# Designing a minibinder for an Lcl C-terminal domain

Exposed tyrosines and charged side chains pose an awkward problem: a binder must cover the rings without stranding the charges, while both compete with water. Such a mixture lined the site on this target, a bacterial Lcl C-terminal domain-containing protein.

Target sequence: MADRFELVDKMAVLDRETGLMWQREASAERMPWGDGAACIARLNTSGYAGFSDWRFPTRDELAGLILAEEDRQSGLYIDPLFGTQRNCWTSTQSEHHKACYVDFYYGDVYLIEENYANHFVRAVRTQRAG

Starting 90-residue binder: KKKRKLEPLSEEELKLAVELYEALVKEGGKLLEKEGFEIVYTSPKEKLTPVYAFKEEVGNDVILYLVDEKERAFEITMPKEAYEELKKSV

Predicted structure:
Amino acid sequence: MADRFELVDKMAVLDRETGLMWQREASAERMPWGDGAACIARLNTSGYAGFSDWRFPTRDELAGLILAEEDRQSGLYIDPLFGTQRNCWTSTQSEHHKACYVDFYYGDVYLIEENYANHFVRAVRTQRAG
Amino acid sequence: KKKRKLEPLSEEELKLAVELYEALVKEGGKLLEKEGFEIVYTSPKEKLTPVYAFKEEVGNDVILYLVDEKERAFEITMPKEAYEELKKSV
């Protein structure tokens, strides 16, 4: 029980610390923030990893994956069980049509205009308590 | 521990960045396609008029951030060698 992250069906990662389950690889393509909802809807329609309750993570949820020290092989501040997508959107918005994203190369949270950047989407779900 | 380093563009680099932005908006990235590398950008609903810009180097990539007078930013990502080639063509 020492390991924080558990690989689930090769497609998802359970974070035992938060009870959140994550898409292992983020989306195949980067997209403007506004396309994120449709991306999540496709995961749910297809039953990705056997689930249909995937959602857009908040800033705090996604930032919770940031490691204190970078993984030496990937150069990223995310556990190596995850895919290597660097920049991932969150559902958290700010003024002037900006949205928060996490940059795992720097291990930090940033803001940018929703339509002026393309980032990946890594979906999350709350694992049900039994 | 990595620290993000954003460098303001020189006047020459800003002119290049604006020209690249305008070409990408007009041509959809064809400007660099024949060099065998990819530019990642977002086509905004309305055209920006950048007034300043900055860059950062991340691994083998250069990311340009073009910012208009309303602080809206446009991001362009390309390989470092592609950026150096564009600078030579100016």
């Amino acid at each position: 029980m020492a390991d924080r992250f558990e690989l689930v069906d090769k497609m998802a990662v359970l974070d035992r610390e938060t009870g959140l389950m994550w898409q292992r690889e983020a989306s195949a393509e980067r997209m403007p923030w506004g396309d994120g909802a449709a991306c999540i809807a496709r995961l749910n329609t297809s039953g990705y990893a056997g689930f249909s309750d995937w959602r857009f993570p908040t800033r705090d949820e996604l930032a919770g994956l940031i490691l204190a020290e970078e993984d030496r092989q990937s150069g990223l501040y995310i556990d190596p069980l995850f895919g290597t997508q660097r920049n991932c959107w969150t559902s958290t918005q700010s003024e002037h049509h900006k949205a928060c994203y996490v940059d795992f190369y720097y291990g930090d949270v940033y803001l940018i205009e929703e339509n002026y950047a393309n980032h990946f989407v890594r979906a999350v779900r709350t694992q049900r308590a039994g | 521990k990595k620290k993000r380093k954003l460098e303001p563009l020189s006047e020459e680099e800003l002119k290049l960045a604006v020209e690249l932005y305008e070409a990408l908006v007009k041509e959809g990235g064809k400007l660099l396609e024949k060099e065998g590398f990819e530019i990642v950008y977002t086509s905004p609903k309305e055209k920006l008029t950048p007034v300043y810009a900055f860059k950062e180097e991340v691994g083998n990539d250069v990311i340009l951030y073009l910012v208009d007078e309303k602080e809206r930013a446009f991001e362009i990502t390309m390989p470092k060698e592609a950026y150096e080639e564009l600078k030579k063509s100016v």

All structures and binding outcomes here were computed, not measured. Each mutant was built on the reference, the best design up to then, and compared with it. Mutations always refer to the binder.

## Lys2 to Ser

Lys2, in the binder's N-terminal loop, formed a salt bridge with target Glu70, hydrogen-bonded to Gly75 and Tyr77, and lay against Tyr77, Tyr105 and Tyr106. For the Ser2 mutant, predicted binding was weaker than the reference's, and no reliable pose emerged. Serine probably lacked both the reach and the charge for this patch.

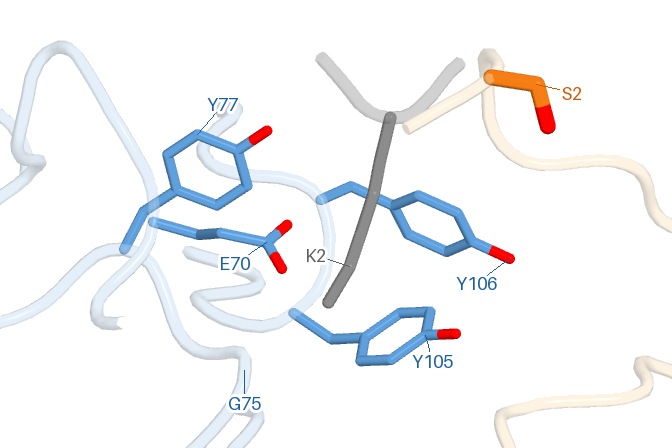
Lys2 to Ser near target Glu70, Tyr77, Tyr105 and Tyr106, with the old side chain gray, the new one orange and target residues blue. Each close-up shows one of several predicted models, with close polar atoms joined by dashes; the text goes by what most predictions agree on, which may be fewer bonds.

## Val58 to Glu

Val58, on the first strand, rested against target Arg86 and Tyr105. Glutamate weakened predicted binding and left the pose uncertain. Even with an arginine nearby, a carboxylate may have been too costly to shield from water here.

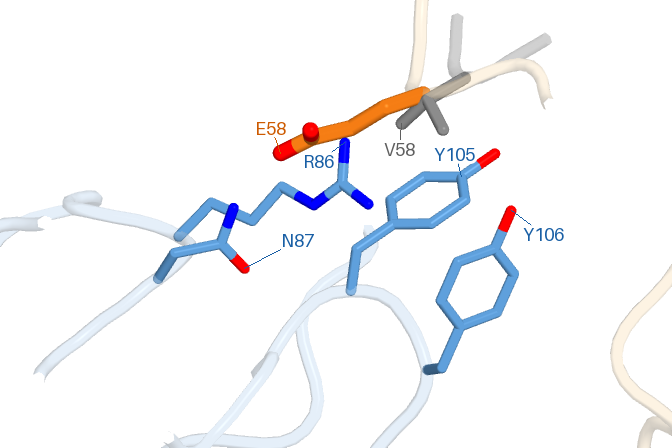
Val58 to Glu, laid onto the reference pose, near target Arg86, Tyr105 and Tyr106.

## Lys3 to Arg, Glu56 to Lys and Ile63 to Ala

Lys3 grazed target Tyr106, and Ile63 grazed Arg86. First-strand Glu56 paired with Arg86 and hydrogen-bonded to Tyr106. With all three mutated, predicted affinity fell, and no dependable pose remained. Placing a positive charge beside Arg86 was the obvious suspect, though it was not tested alone.

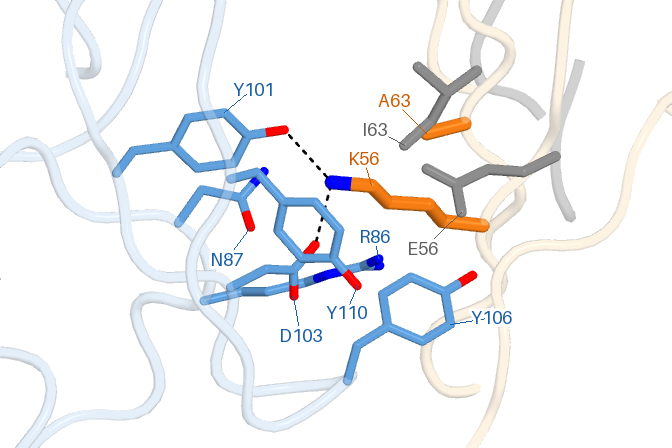
Glu56 to Lys and Ile63 to Ala near target Arg86 and Tyr106.

## Lys1 to Ser, Asp61 to Glu and Glu75 to Ser

Lys1 brushed target Tyr77, and second-strand Asp61 had no lasting contact. Third-strand Glu75 touched Ala117 and shared a backbone hydrogen bond with Tyr116. This mutant's predicted binding was stronger, and it became the reference.

Glu61 formed a salt bridge with target Arg30, plausibly thanks to its extra methylene. Ser75 kept the backbone bond and added a hydrogen bond to Tyr116's backbone, while binder Ala73 bonded to Glu113. No single mutation could be credited.

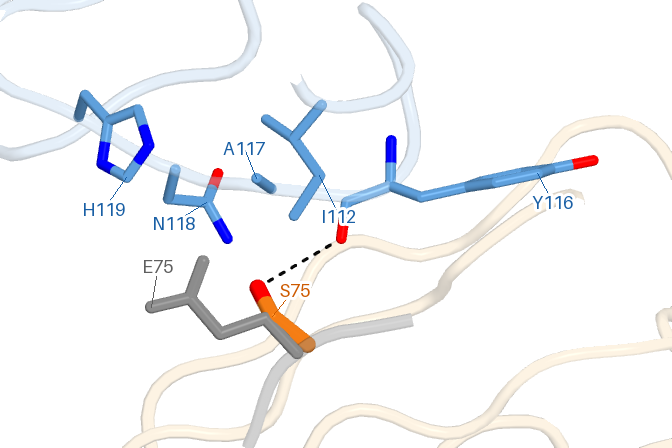
Glu75 to Ser near target Tyr116, Ala117 and Asn118.

## Leu6 to Phe

Leu6, in the N-terminal loop, made no persistent target contact. Phenylalanine greatly weakened predicted binding and gave no trustworthy pose. The contacts did not explain this; the ring may have disturbed the loop.

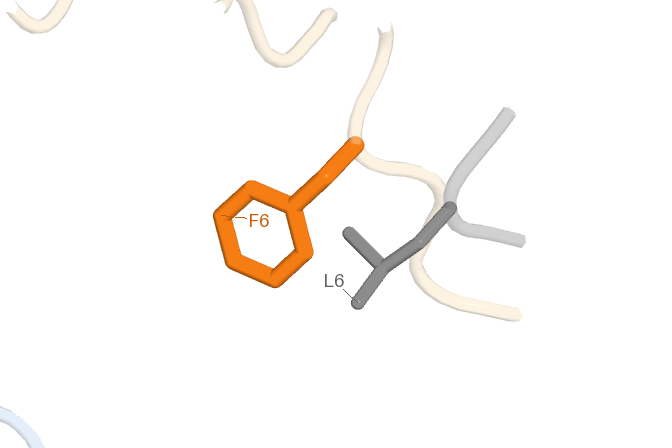
Leu6 to Phe, with no target residue close enough to draw.

## Glu38 to Asn, Tyr41 to Phe and Glu71 to Gly

Loop residue Glu38 had no regular target partner, Tyr41 bonded through its backbone to target Asn118, and third-strand Glu71 skimmed Lys98 and Glu113. With these mutations, predicted affinity fell sharply. No convincing pose was available to show which mattered.

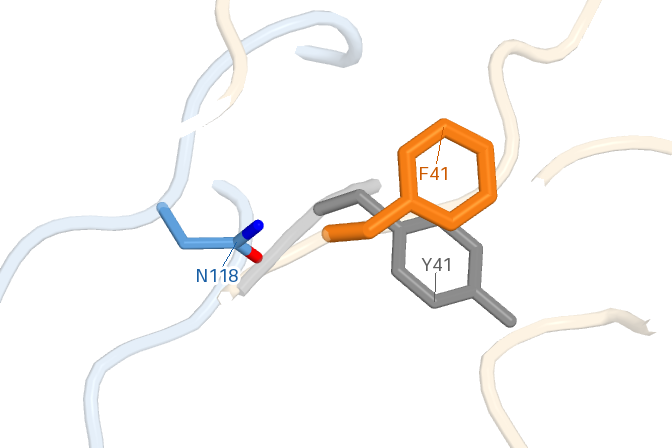
Tyr41 to Phe, laid onto the reference pose, near target Asn118.

## Glu38 to Asn

Here Glu38, with no stable hold on the target, was mutated alone. Predicted binding was far weaker than the reference's, again without a reliable pose. This mutation could therefore account for the previous loss, although the contacts offered no reason.

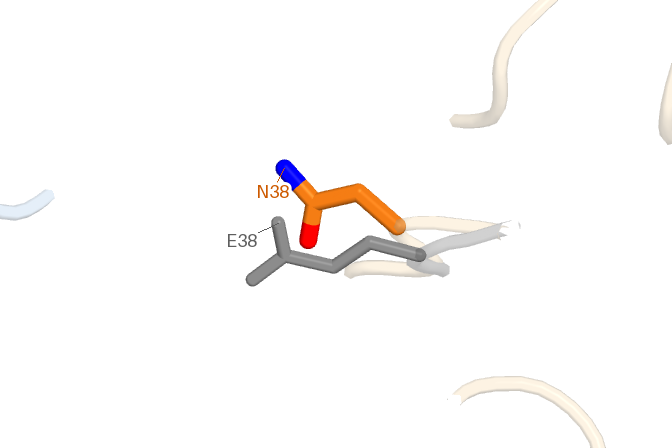
Glu38 to Asn, laid onto the reference pose, with no target residue close enough to draw.

## Ile63 to Tyr and Phe74 to Leu

Second-strand Ile63 only just reached target Arg86, while third-strand Phe74 lay against Tyr116. The pair strengthened predicted binding and was carried forward.

Tyr63 leaned on Arg86 and hydrogen-bonded to it, a natural pairing for a polar ring and a flat cation. Leu74 still met Tyr116. The gain came despite binder Arg4 losing a hydrogen bond to Tyr101 and approaching the like-charged Arg86.

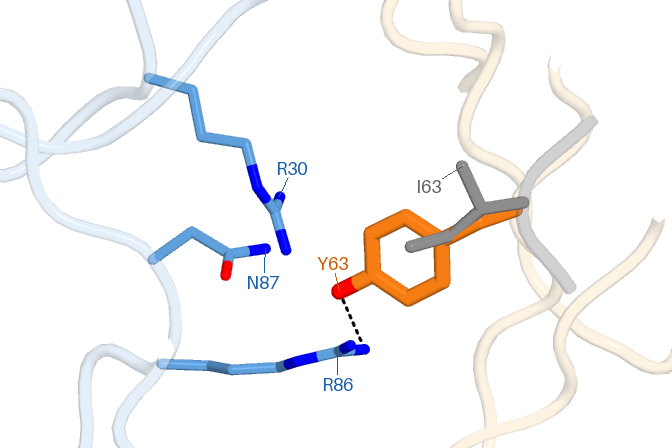
Ile63 to Tyr near target Arg30, Arg86 and Asn87.

## Leu74 to Phe

Leu74 sat against target Tyr116. With phenylalanine restored, predicted affinity fell steeply, so leucine stayed. The ring still touched Tyr116, so contacts alone did not explain the difference. Leucine mattered, at least alongside Tyr63, perhaps because it fitted the space better.

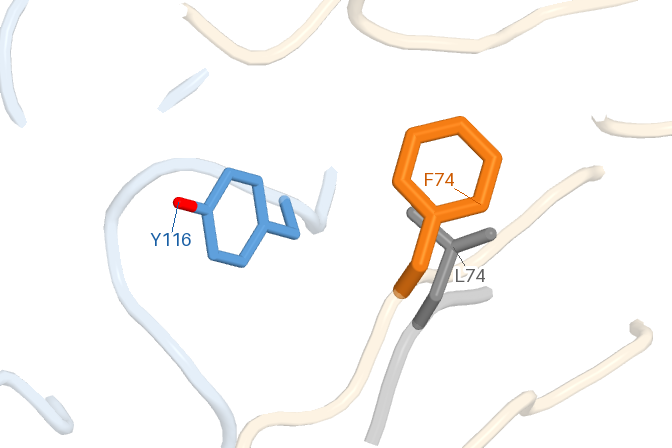
Leu74 to Phe beside target Tyr116.

## Leu48 to Phe

Loop residue Leu48 also touched target Tyr116. The Phe48 mutant was predicted to bind more strongly and became the reference. Phe48 kept that contact, and binder Arg72 gained a hydrogen bond to Tyr116. A broader ring probably covered the tyrosine better from this side.

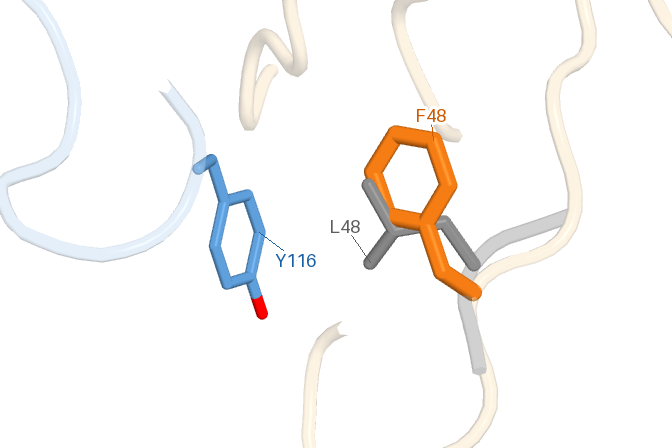
Leu48 to Phe beside target Tyr116.

## Tyr41 to Phe

By now, loop residue Tyr41 only grazed target Asn118. Removing its hydroxyl strengthened predicted binding, and the mutation was kept. Phe41 made equally little contact, leaving the gain unexplained. Its earlier appearance beside Asn38 had hidden a useful mutation.

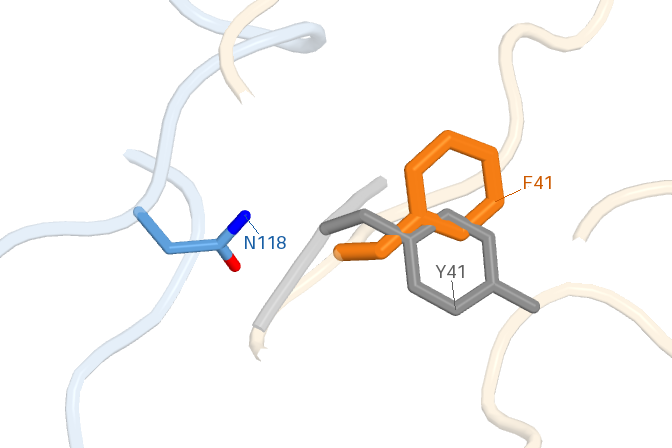
Tyr41 to Phe near target Asn118.

## Val40 to Met and Glu71 to Asp

Loop residue Val40 lay against target Arg30 and Asn118, and Glu71 brushed Glu113. With both mutated, predicted affinity fell. Met40 kept valine's partners, while Asp71 brushed Lys98 instead. Neither change in contacts clearly accounted for the loss.

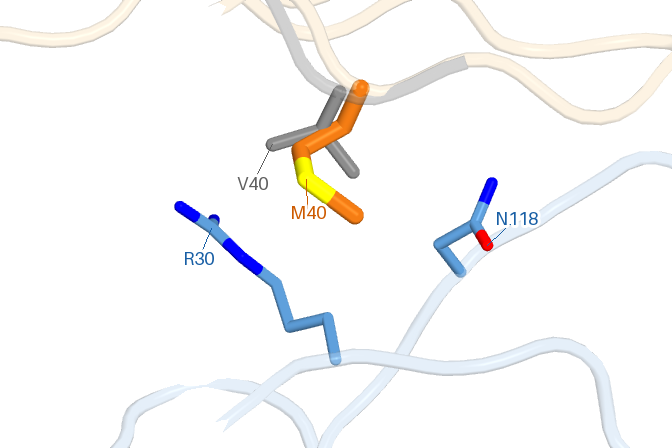
Val40 to Met near target Arg30 and Asn118.

## Val40 to Pro and Ser75 to Leu

Val40 still touched target Arg30 and Asn118, and Ser75 held the backbone bond to Tyr116. This mutant's predicted binding was stronger, making it the new reference.

Both new residues kept those contacts. Elsewhere, binder Ser1 met Gly107, Thr77 met Arg30, and Arg4 moved away from Arg86. Lys2 gained a backbone bond to Tyr106 but lost its bond to Gly75, and Thr42 left Pro32. Proline may have stiffened the loop and reseated the binder, though neither mutation was isolated.

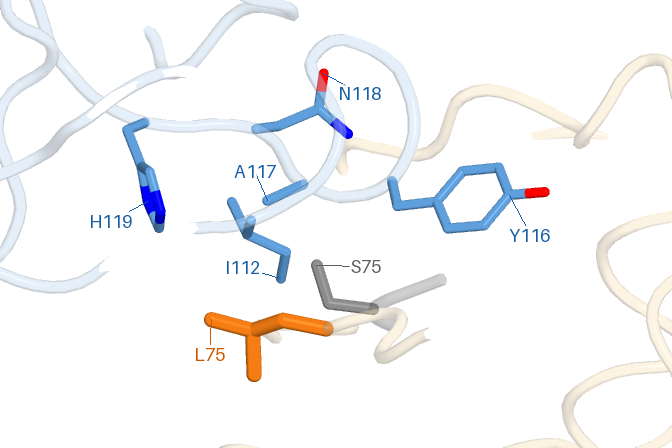
Ser75 to Leu near target Tyr116, Ala117 and Asn118.

## Lys2 to Met and Thr77 to Gln

Lys2 paired with target Glu70 amid Tyr77, Tyr105 and Tyr106, while third-strand Thr77 touched Arg30. The two mutations weakened predicted binding.

Gln77 added a hydrogen bond to Arg30, but Met2 lost its hold on the target. Binder Lys3 took over the Glu70 salt bridge, and Ser1 and Arg4 lost their packing. That shift suggested the patch needed a cation, even at the cost of rearranging the loop.

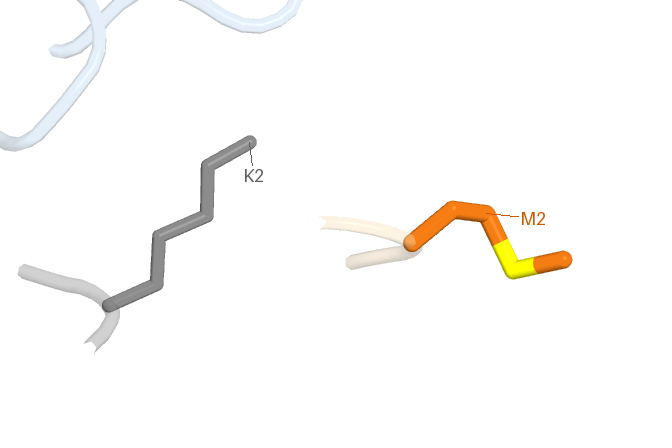
Lys2 to Met, with the old binder laid onto the new pose and no target residue close enough to draw.

## Phe48 to Ile and Arg72 to Tyr

Phe48 and third-strand Arg72 both lay against target Tyr116. With isoleucine and tyrosine in their places, predicted affinity fell. Both still touched Tyr116. Losing the ring at 48 would fit the earlier leucine comparison, but Tyr72 could equally have been responsible.

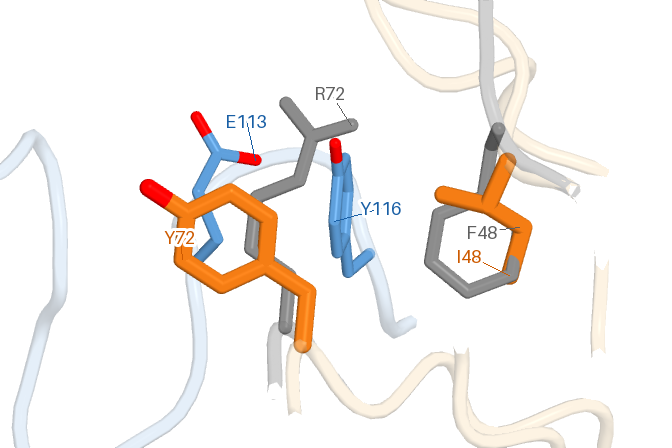
Phe48 to Ile and Arg72 to Tyr near target Glu113 and Tyr116.

## Glu56 to Tyr and Leu75 to Gln

Glu56 engaged target Arg86 and Tyr106, and Leu75 bonded to Tyr116 through its backbone. Predicted binding for this mutant was far weaker, with no credible pose. Position 75 had accepted varied side chains, so the lost carboxylate at 56 was the likelier cause.

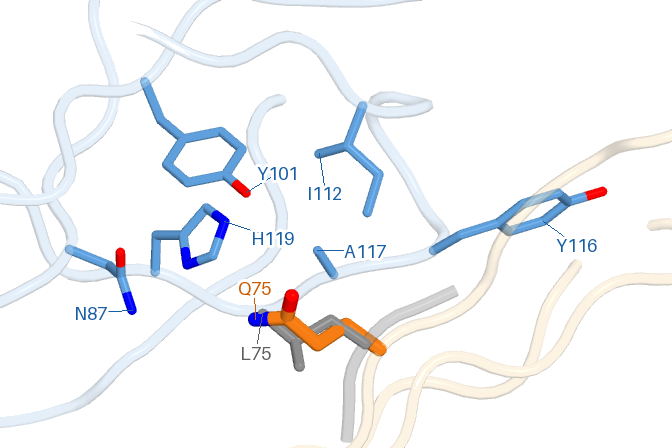
Leu75 to Gln near target Ile112, Tyr116 and Ala117.

## Lys2 to Arg

Lys2 still bridged to target Glu70 among the tyrosines. Arginine left predicted binding about unchanged, and the reference kept lysine. Arg2 preserved those contacts and added hydrogen bonds to Gly75 and Tyr77. Either long cation apparently sufficed.

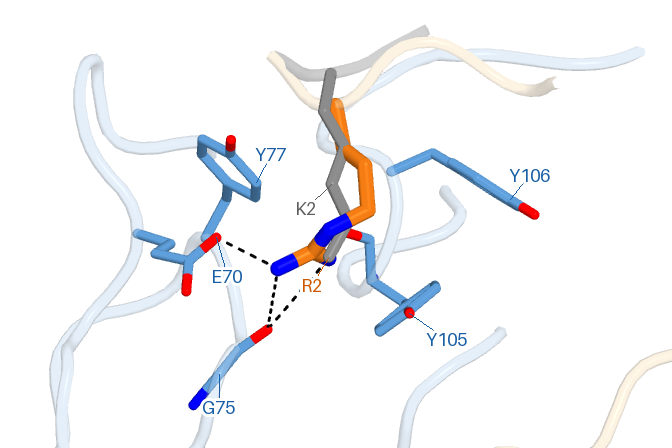
Lys2 to Arg near target Glu70, Gly75, Tyr77, Tyr105 and Tyr106.

## What this target wants from a binder

The best design was the mutant that introduced Pro40 and Leu75, which also carried Ser1, Phe41, Phe48, Glu61, Tyr63 and Leu74. It had a confidently modelled interface and far stronger predicted binding than the start.

Final sequence: SKKRKLEPLSEEELKLAVELYEALVKEGGKLLEKEGFEIPFTSPKEKFTPVYAFKEEVGNEVYLYLVDEKERALLITMPKEAYEELKKSV

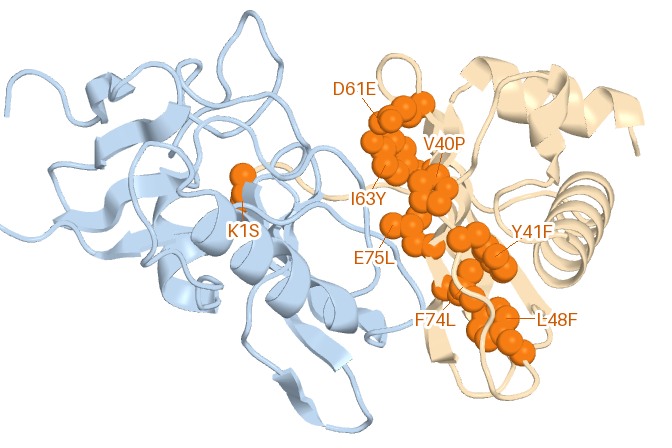
The final complex, with the target pale blue, the binder pale orange and side chains that differ from the start as orange spheres.

The predictions favored a long cation at binder position 2, reaching target Glu70 across the tyrosines, and a small nonpolar residue at 58 against Tyr105. They also favored glutamate at 56 for target Arg86, with Tyr63 alongside, and Glu61 for Arg30, though these were only tested in combinations.

Around target Tyr116, they favored phenylalanine at binder position 48 and leucine at 74, supported by Pro44, Arg72 and a backbone bond from 75. Near Asn118, the best design placed Pro40, Phe41 and a hydrogen-bonding Thr42.

They argued against an uncharged residue at 2, losing the acid at 56, glutamate at 58 and phenylalanine at 74. Phe6 and Asn38 were also disfavored, although the residues they replaced had no steady contact with the target.